Computed Minibinder Designs Against DNA Damage-Inducible Protein I

The target was DNA damage-inducible protein I, shown here as a sequence that may be one domain of it.

Target sequence: MKIELTIDRMKKLPDGALPALESELLKRLSKQFDDCQLTIKRASNDGLTVFGGDKKEVEHILQETWESADEWFY

Starting binder: DEESFFERLLKNDGNGWFQILLITLEAILYLIASARRRRDDDDRERFRRRLERLKDIFRKIWEAFRDGDPDEDVIRRYLRELEELAALLDQ

This is the structural model for those sequences.
Amino acid sequence: MKIELTIDRMKKLPDGALPALESELLKRLSKQFDDCQLTIKRASNDGLTVFGGDKKEVEHILQETWESADEWFY
Amino acid sequence: DEESFFERLLKNDGNGWFQILLITLEAILYLIASARRRRDDDDRERFRRRLERLKDIFRKIWEAFRDGDPDEDVIRRYLRELEELAALLDQ
């Protein structure tokens, strides 16, 4: 399974947020899916593309990760 | 440009809710970063309560988009609360 998360470069994120997000997302995704590859990049638009899996399940994991950000972004 | 942005949010093609997801991420991360800079326990608890309110509204919006019937009034209220939180974080 490959997951591409694109974050619009106009969105401001606190220092260290992207590395922390990447690490936590890959951890949670690897618990549910075998051979999961995650790529996070900054570009001119926001996007989520899921190859070889269920996009809605990935979106649900993203939602849960966002809601628990005070646990992993310290 | 507000109608164009809002129109994209209301579209049920999977990108509208993802835009809300990313706006919410930005707000949550800045709220956490701002709370870490506070020296007062009362201020930290105030930011924590705002975070819980934001999570609750975000869950309601996600459920509306999942069911394919987003409530325009709820979405507009959520966006207003995000703007209010952003203004408070810039103080």

All structures and effects described below were computed with a structure prediction model, and none has been confirmed by experiment.

1. The first candidate carried Y30->R, in the binder's second helix. In the starting design, the baseline here, Y30 rested against the target's P14. The mutation was predicted to be strongly advantageous, and R30 entered the baseline. The arginine kept the contact with P14, while binder residues L21 and T24 gained contacts with target Q63 and W66, and W17 lost its contact with E59. These modest shifts do not explain the size of the predicted gain.

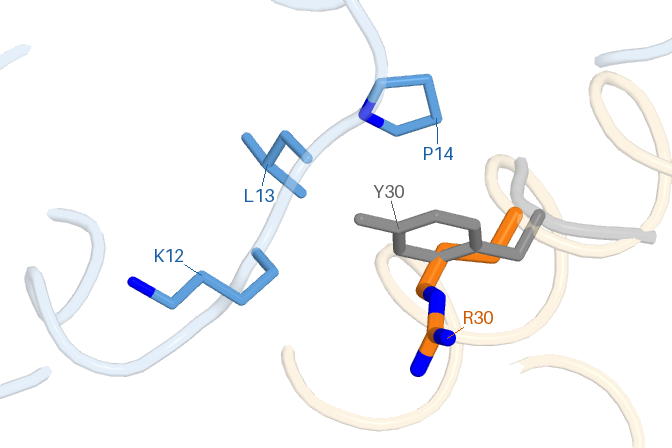
Y30->R near target residues K12, L13 and P14, with the old side chain in gray, the new one in orange and the target in blue. In every panel, a dashed line is a polar contact in that particular model; the discussion ignores those that don't recur across predictions.

2. The next candidate carried E26->K, also in helix 2. E26 lay against target residues K11, K12 and L13, and its side chain hydrogen-bonded to the backbone of K12. The candidate was expected to be a much weaker binder, so E26 stayed. The model gave no reliable placement for K26, so its contacts cannot be described. The likely problem was charge: a lysine here would face two target lysines that had suited a glutamate.

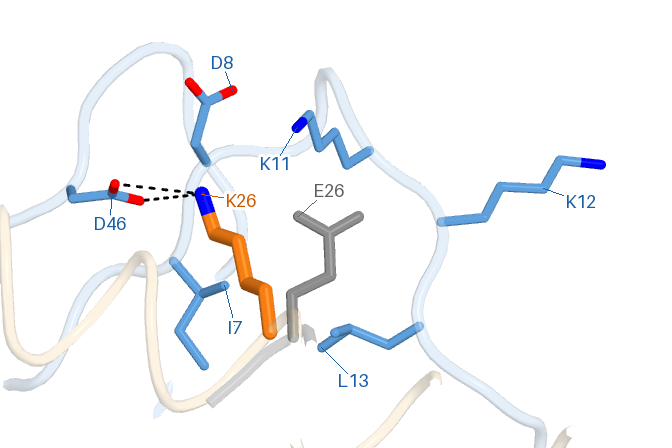
E26->K near target residues I7, D8, K11, K12, L13 and D46.

3. This candidate combined L21->N/L22->V/F58->K. On helix 2, L21 touched target Q63 and made a backbone hydrogen bond to W66, while L22 covered I7, K11 and D46. On helix 3, F58 lay against Q63, W66 and E67. The set was predicted to be damaging, and the baseline was kept. N21 touched W66 but lost the backbone hydrogen bond, V22 no longer reached I7, and K58 held only Q63. Less nonpolar contact is a plausible cause, though the three mutations cannot be separated here.

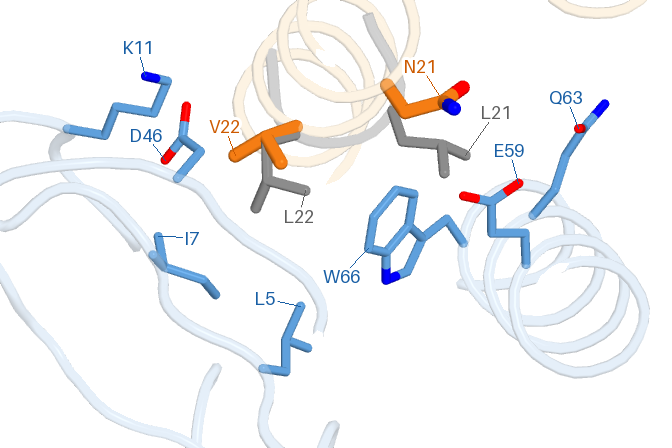
L21->N and L22->V near target residues L5, I7, K11, D46, E59, Q63 and W66.

4. Next came L29->Y, in helix 2. L29 sat against target residues P14 and F73. The candidate was expected to be a weaker binder, and the leucine was retained. Y29 kept both contacts and added A17, but elsewhere L21 lost its backbone hydrogen bond to W66 and its contact with Q63. The larger ring may have fitted only by disturbing neighboring contacts.

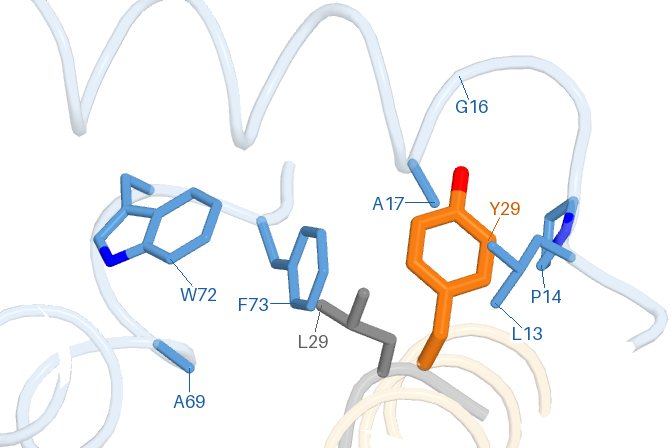
L29->Y near target residues L13, P14, G16, A17, A69, W72 and F73.

5. The mutation F18->E replaced an aromatic residue near the start of helix 2. F18 had covered target residues L5, D46, G47 and L48. The candidate was expected to be a stronger binder, and E18 joined R30 in the baseline. The glutamate kept only L48 from the old set but formed a salt bridge with K55, despite lying close to the like-charged E59. Binder residue R59 also came into contact with E67. The new pairing of opposite charges probably outweighed the lost nonpolar contact.

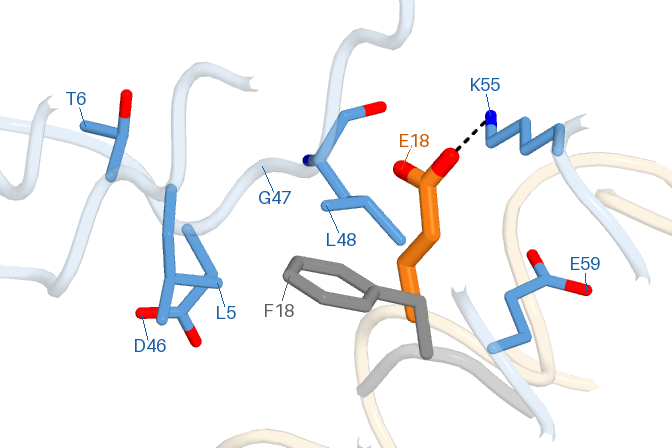
F18->E near target residues L5, T6, D46, G47, L48, K55 and E59.

6. F58->N was then tried alone, in helix 3. In the current baseline, F58 lay against target Q63 and W66. The mutation was predicted to be damaging and was not kept. The side chain of N58 hydrogen-bonded to the backbone of Q63 but no longer touched W66, and R59 lost its contact with E67. One polar bond probably did not make up for the loss of a large aromatic side chain beside W66.

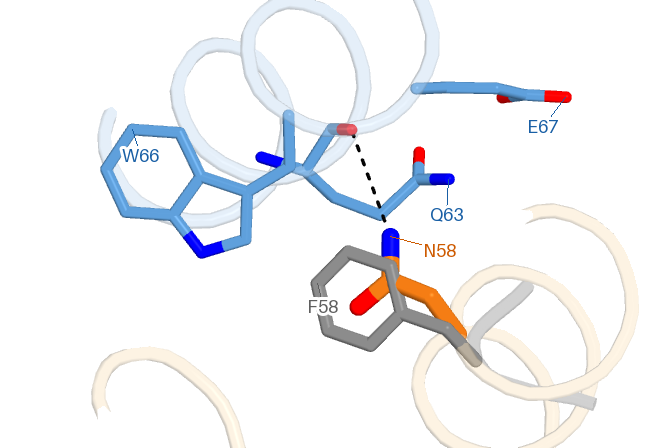
F58->N near target residues Q63, W66 and E67.

7. This candidate carried R36->K, toward the end of helix 2. The side chain of R36 hydrogen-bonded to the backbone of target F73 and lay against Y74. The mutation was predicted to be tolerated, with essentially no change, and the baseline kept its arginine. K36 still touched Y74 and hydrogen-bonded to that residue's backbone instead. Both side chains are long and positively charged, which may be why they were nearly interchangeable.

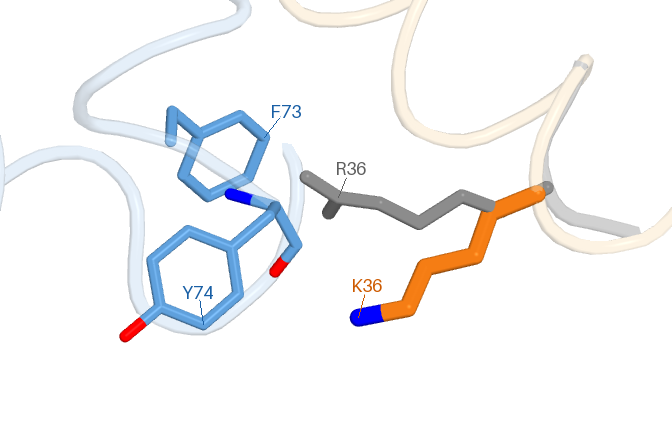
R36->K near target residues F73 and Y74.

8. Three mutations came together in E18->M/R36->M/L51->Y. E18 touched target L48 and paired with K55, R36 held the backbone of F73 and the side of Y74, and L51, in helix 3, touched D70. The candidate was expected to be a weaker binder, and all three residues stayed as they were. M18 kept L48 but lost the salt bridge, and M36 kept Y74 but lost the hydrogen bond. Y51 gained hydrogen bonds to D70. The lost polar pairings may have mattered more than that gain, but the set does not show which change was responsible.

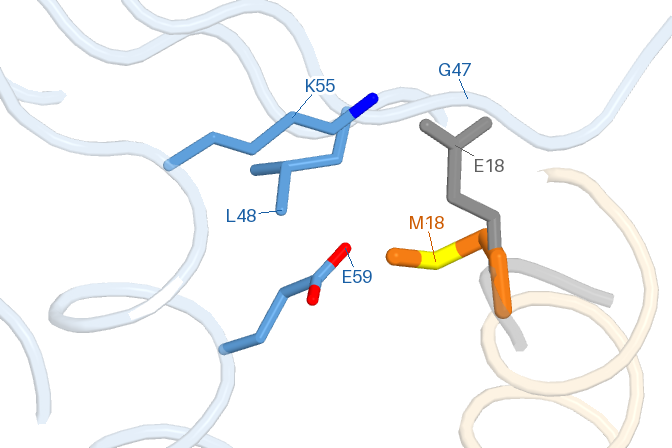
E18->M near target residues G47, L48, K55 and E59.

9. The following candidate combined L25->K/E26->D/F58->S. L25 in helix 2 sat against the target's own L21 and W66, E26 engaged K11, K12 and L13, and F58 covered Q63 and W66. The combination was predicted to be severely damaging, and the baseline stood. None of the three new side chains could be placed reliably. The set removed two nonpolar side chains from around W66, a likely contributor, but no single mutation can be held responsible.

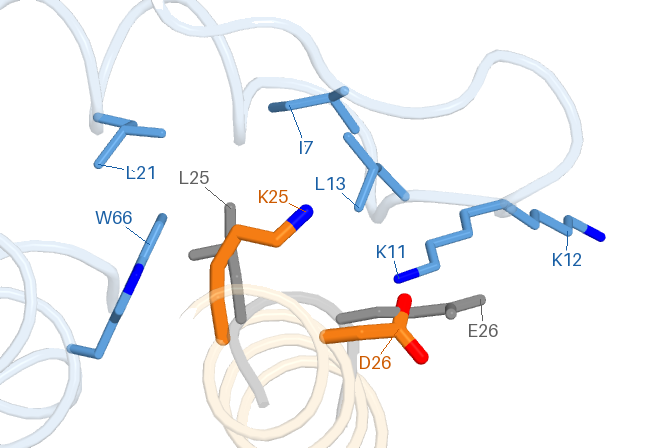
L25->K and E26->D near target residues I7, K11, K12, L13, L21 and W66.

10. R30->L/R36->W/L51->H changed two positions on helix 2 and one on helix 3. R30 touched target K12 and P14, with its charge close to the like charge of K12; R36 held F73 and Y74; L51 touched D70. The candidate was expected to be a far weaker binder and was set aside. No dependable position was predicted for any of the new side chains, so contacts offer no explanation. Two positive charges were lost together, and their separate effects remain unknown.

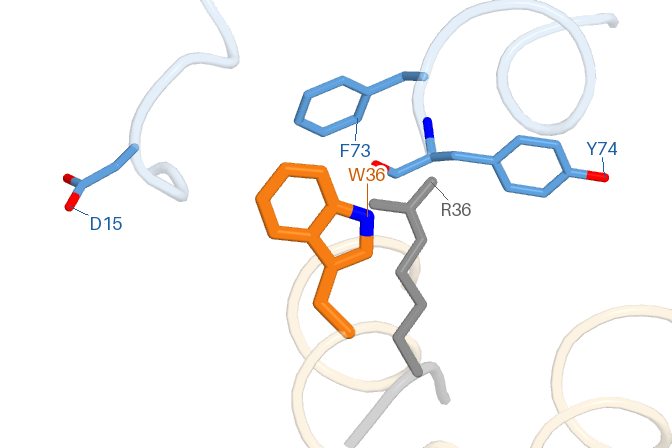
R36->W near target residues D15, F73 and Y74.

11. F58 was next replaced by another nonpolar residue, in F58->L. The phenylalanine still sat against target Q63 and W66. The mutation was predicted to be damaging, so F58 remained. L58 touched the same two residues, yet T24 lost its contact with W66, and D90, near the end of the binder, lost a salt bridge with K12. Leucine is nonpolar but smaller and not aromatic, which may make it a poorer partner for W66.

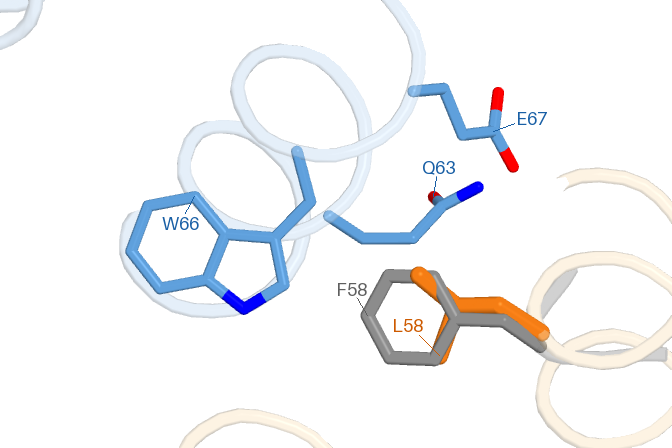
F58->L near target residues Q63, W66 and E67.

12. This candidate carried L29->F/L51->M/D90->G. L29 touched target P14 and F73, L51 touched D70, and D90 formed a salt bridge with K12. The set was predicted to be strongly damaging, and none of it was carried forward. F29 reached further, adding L13, A17 and W72, and M51 stayed on D70, but G90 had no steady contact with the target. Losing the charge pair with K12 may have contributed. Wider contact at position 29 did not rescue the group, and the individual effects cannot be told apart.

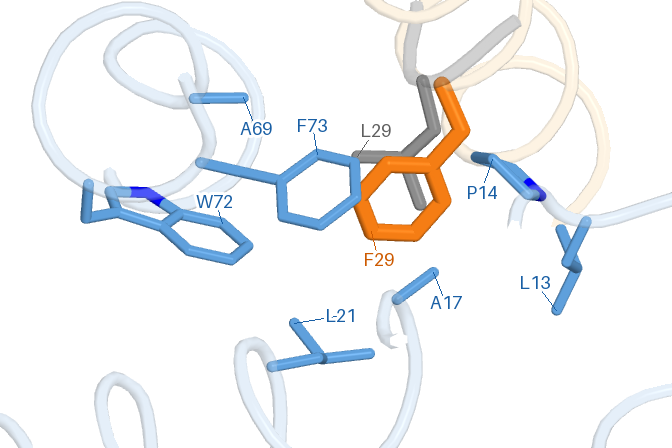
L29->F near target residues L13, P14, A17, L21, A69, W72 and F73.

13. R59->W changed a helix 3 residue that touched target E67 and formed a salt bridge with it. The candidate was expected to be a weaker binder, and the arginine was kept. W59 lay against both Q63 and E67 but could not replace the charge pair. Elsewhere, L51 lost D70 and W62 lost E59. The missing salt bridge is the simplest likely reason.

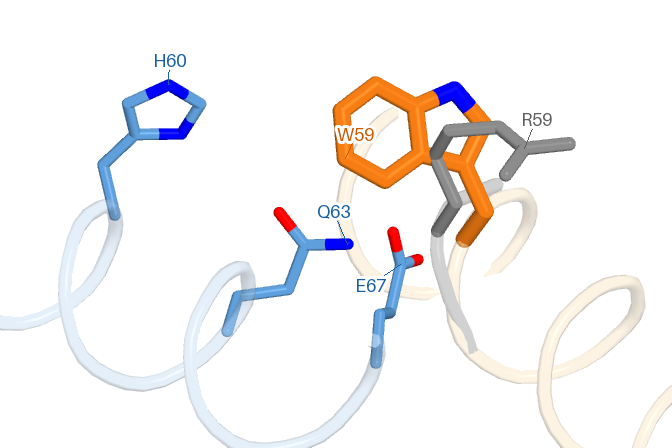
R59->W near target residues H60, Q63 and E67.

14. Q19->E/W62->F/F65->K altered one residue on helix 2 and two on helix 3. Q19 made only slight contact with target D46, W62 lay against E59, H60 and Q63, and F65 had no steady contact. The candidate was expected to be a much stronger binder, and all three mutations entered the baseline. E19 still just grazed D46, and F62 kept only a light touch on Q63, but K65 formed a salt bridge with E59. The side chain of N15 also gained a hydrogen bond to the backbone of D46. The new charge pair may have helped, though the gain belongs to the set as a whole.

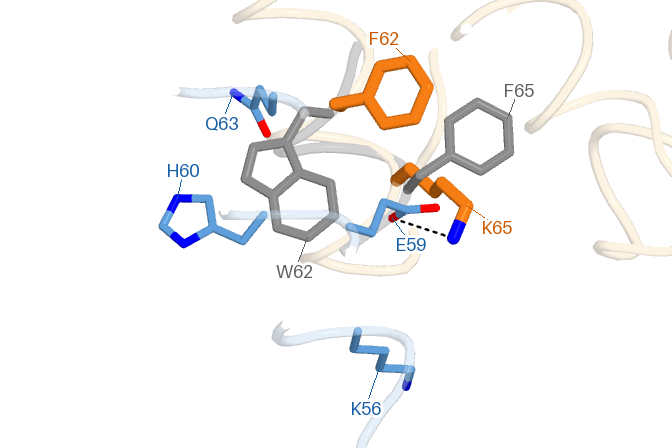
W62->F and F65->K near target residues K56, E59, H60 and Q63.

15. F58->L was tested again, now on the updated baseline, where F58 touched target E67 as well as Q63 and W66. The candidate was expected to be a far weaker binder, and F58 was kept. L58 held Q63 and W66 but not E67; R59 lost its contact with E67, and N15 lost its hydrogen bond to D46. As before, the smaller, non-aromatic side chain was probably a poorer match.

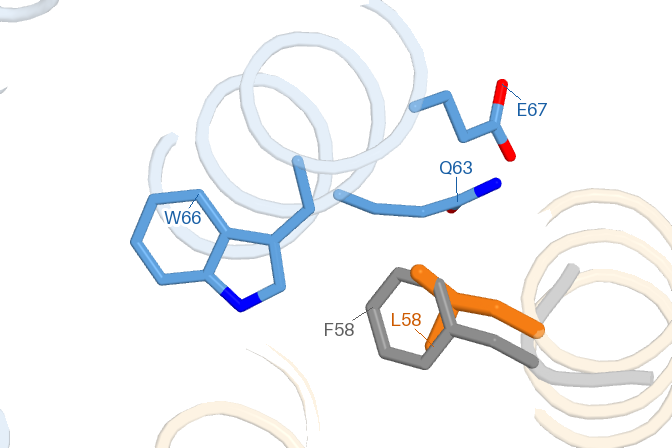
F58->L on the updated baseline, near target residues Q63, W66 and E67.

16. W17->F changed a residue at the start of helix 2 that had no steady contact with the target. The mutation was predicted to be damaging, and the tryptophan stayed. F17 did touch E59, but the K65 salt bridge with E59 and the N15 hydrogen bond to D46 both disappeared. Losing those polar contacts probably cost more than the new one supplied.

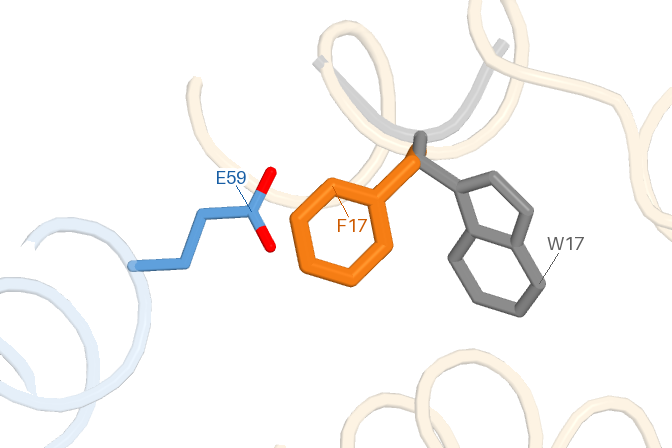
W17->F near target residue E59.

17. G14->E lay in the loop before helix 2, where G14 also made no steady contact. The candidate was expected to be a weaker binder, and the glycine was retained. E14 formed a salt bridge with target K55 but also came close to the like-charged E59, and the N15 hydrogen bond to D46 was lost. Repulsion from E59 may have offset the attraction to K55.

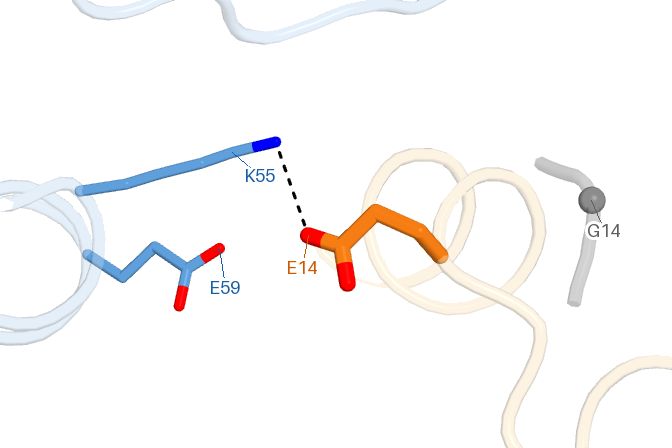
G14->E near target residues K55 and E59, with the old binder laid onto the new pose.

18. The last candidate combined T24->S/L51->K/F58->L. T24 lay against target W66, L51 had no steady contact, and F58 covered Q63, W66 and E67. The set was predicted to be strongly damaging, and the baseline did not change. S24 only lightly touched W66, while K51 gained a salt bridge with D70. L58 again lost E67. Since F58->L alone had been predicted to be strongly damaging on this same baseline, it may explain much of the result; the other two effects remain unresolved.

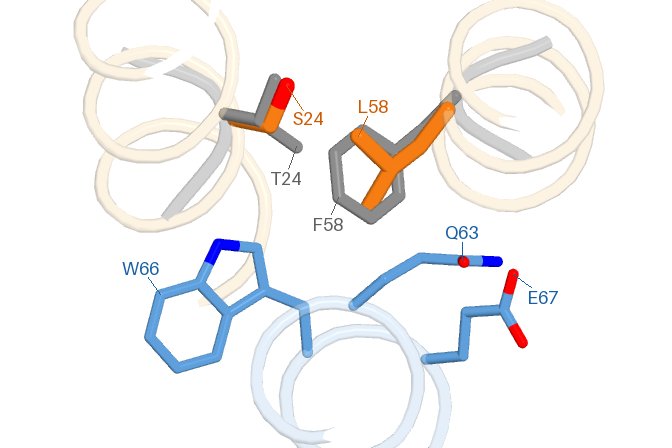
T24->S and F58->L near target residues Q63, W66 and E67.

The best design overall was therefore the candidate from paragraph 14, which differs from the start by F18->E, Q19->E, Y30->R, W62->F and F65->K. It was expected to be a much stronger binder than the starting design, with a confidently predicted interface.

Final binder: DEESFFERLLKNDGNGWEEILLITLEAILRLIASARRRRDDDDRERFRRRLERLKDIFRKIFEAKRDGDPDEDVIRRYLRELEELAALLDQ

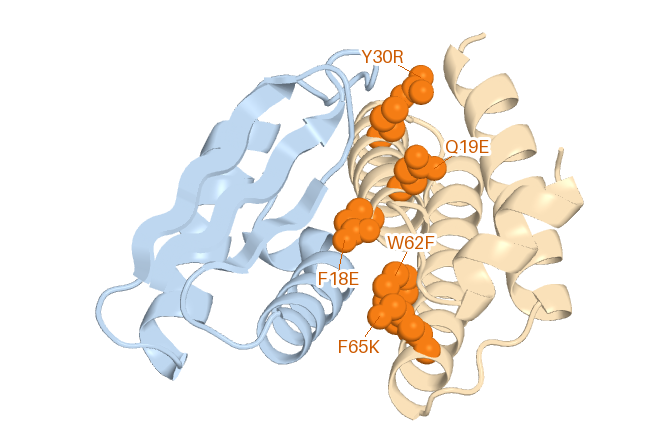
The whole final complex, with the target in pale blue, the binder in pale orange and the side chains that differ from the start as orange spheres.

The predictions favor a binder that combines nonpolar side chains with well-placed charges. Around target W66, the binder's T24, L25, I28 and F58 form the nonpolar core. F58 is the best tested: asparagine and leucine were each predicted to be worse on their own, so a large aromatic side chain is favored there. Position 29, facing P14, W72 and F73, favors leucine; tyrosine alone was predicted to be weaker, and phenylalanine appeared only in a weaker group.

Charge should complement the target. Glutamate suits position 26, beside K11 and K12, and position 18, beside K55. Arginine suits position 59, beside E67. Lysine at 65 can pair with E59, although its benefit was never separated from its companions. Position 36 accepts arginine or lysine near F73 and Y74. Arginine at 30 was strongly favored over tyrosine, for reasons the contacts leave open.

The predictions advise against placing lysine at 26, trading the charge at 59 for an aromatic ring, or shrinking F58. They also urge caution at W17 and G14, where mutations were predicted to be harmful even though neither residue had steady contact with the target. Position 51 remains unsettled, because it was changed only in groups. Finally, a new contact is not proof of improvement: several weaker candidates gained one while losing others elsewhere.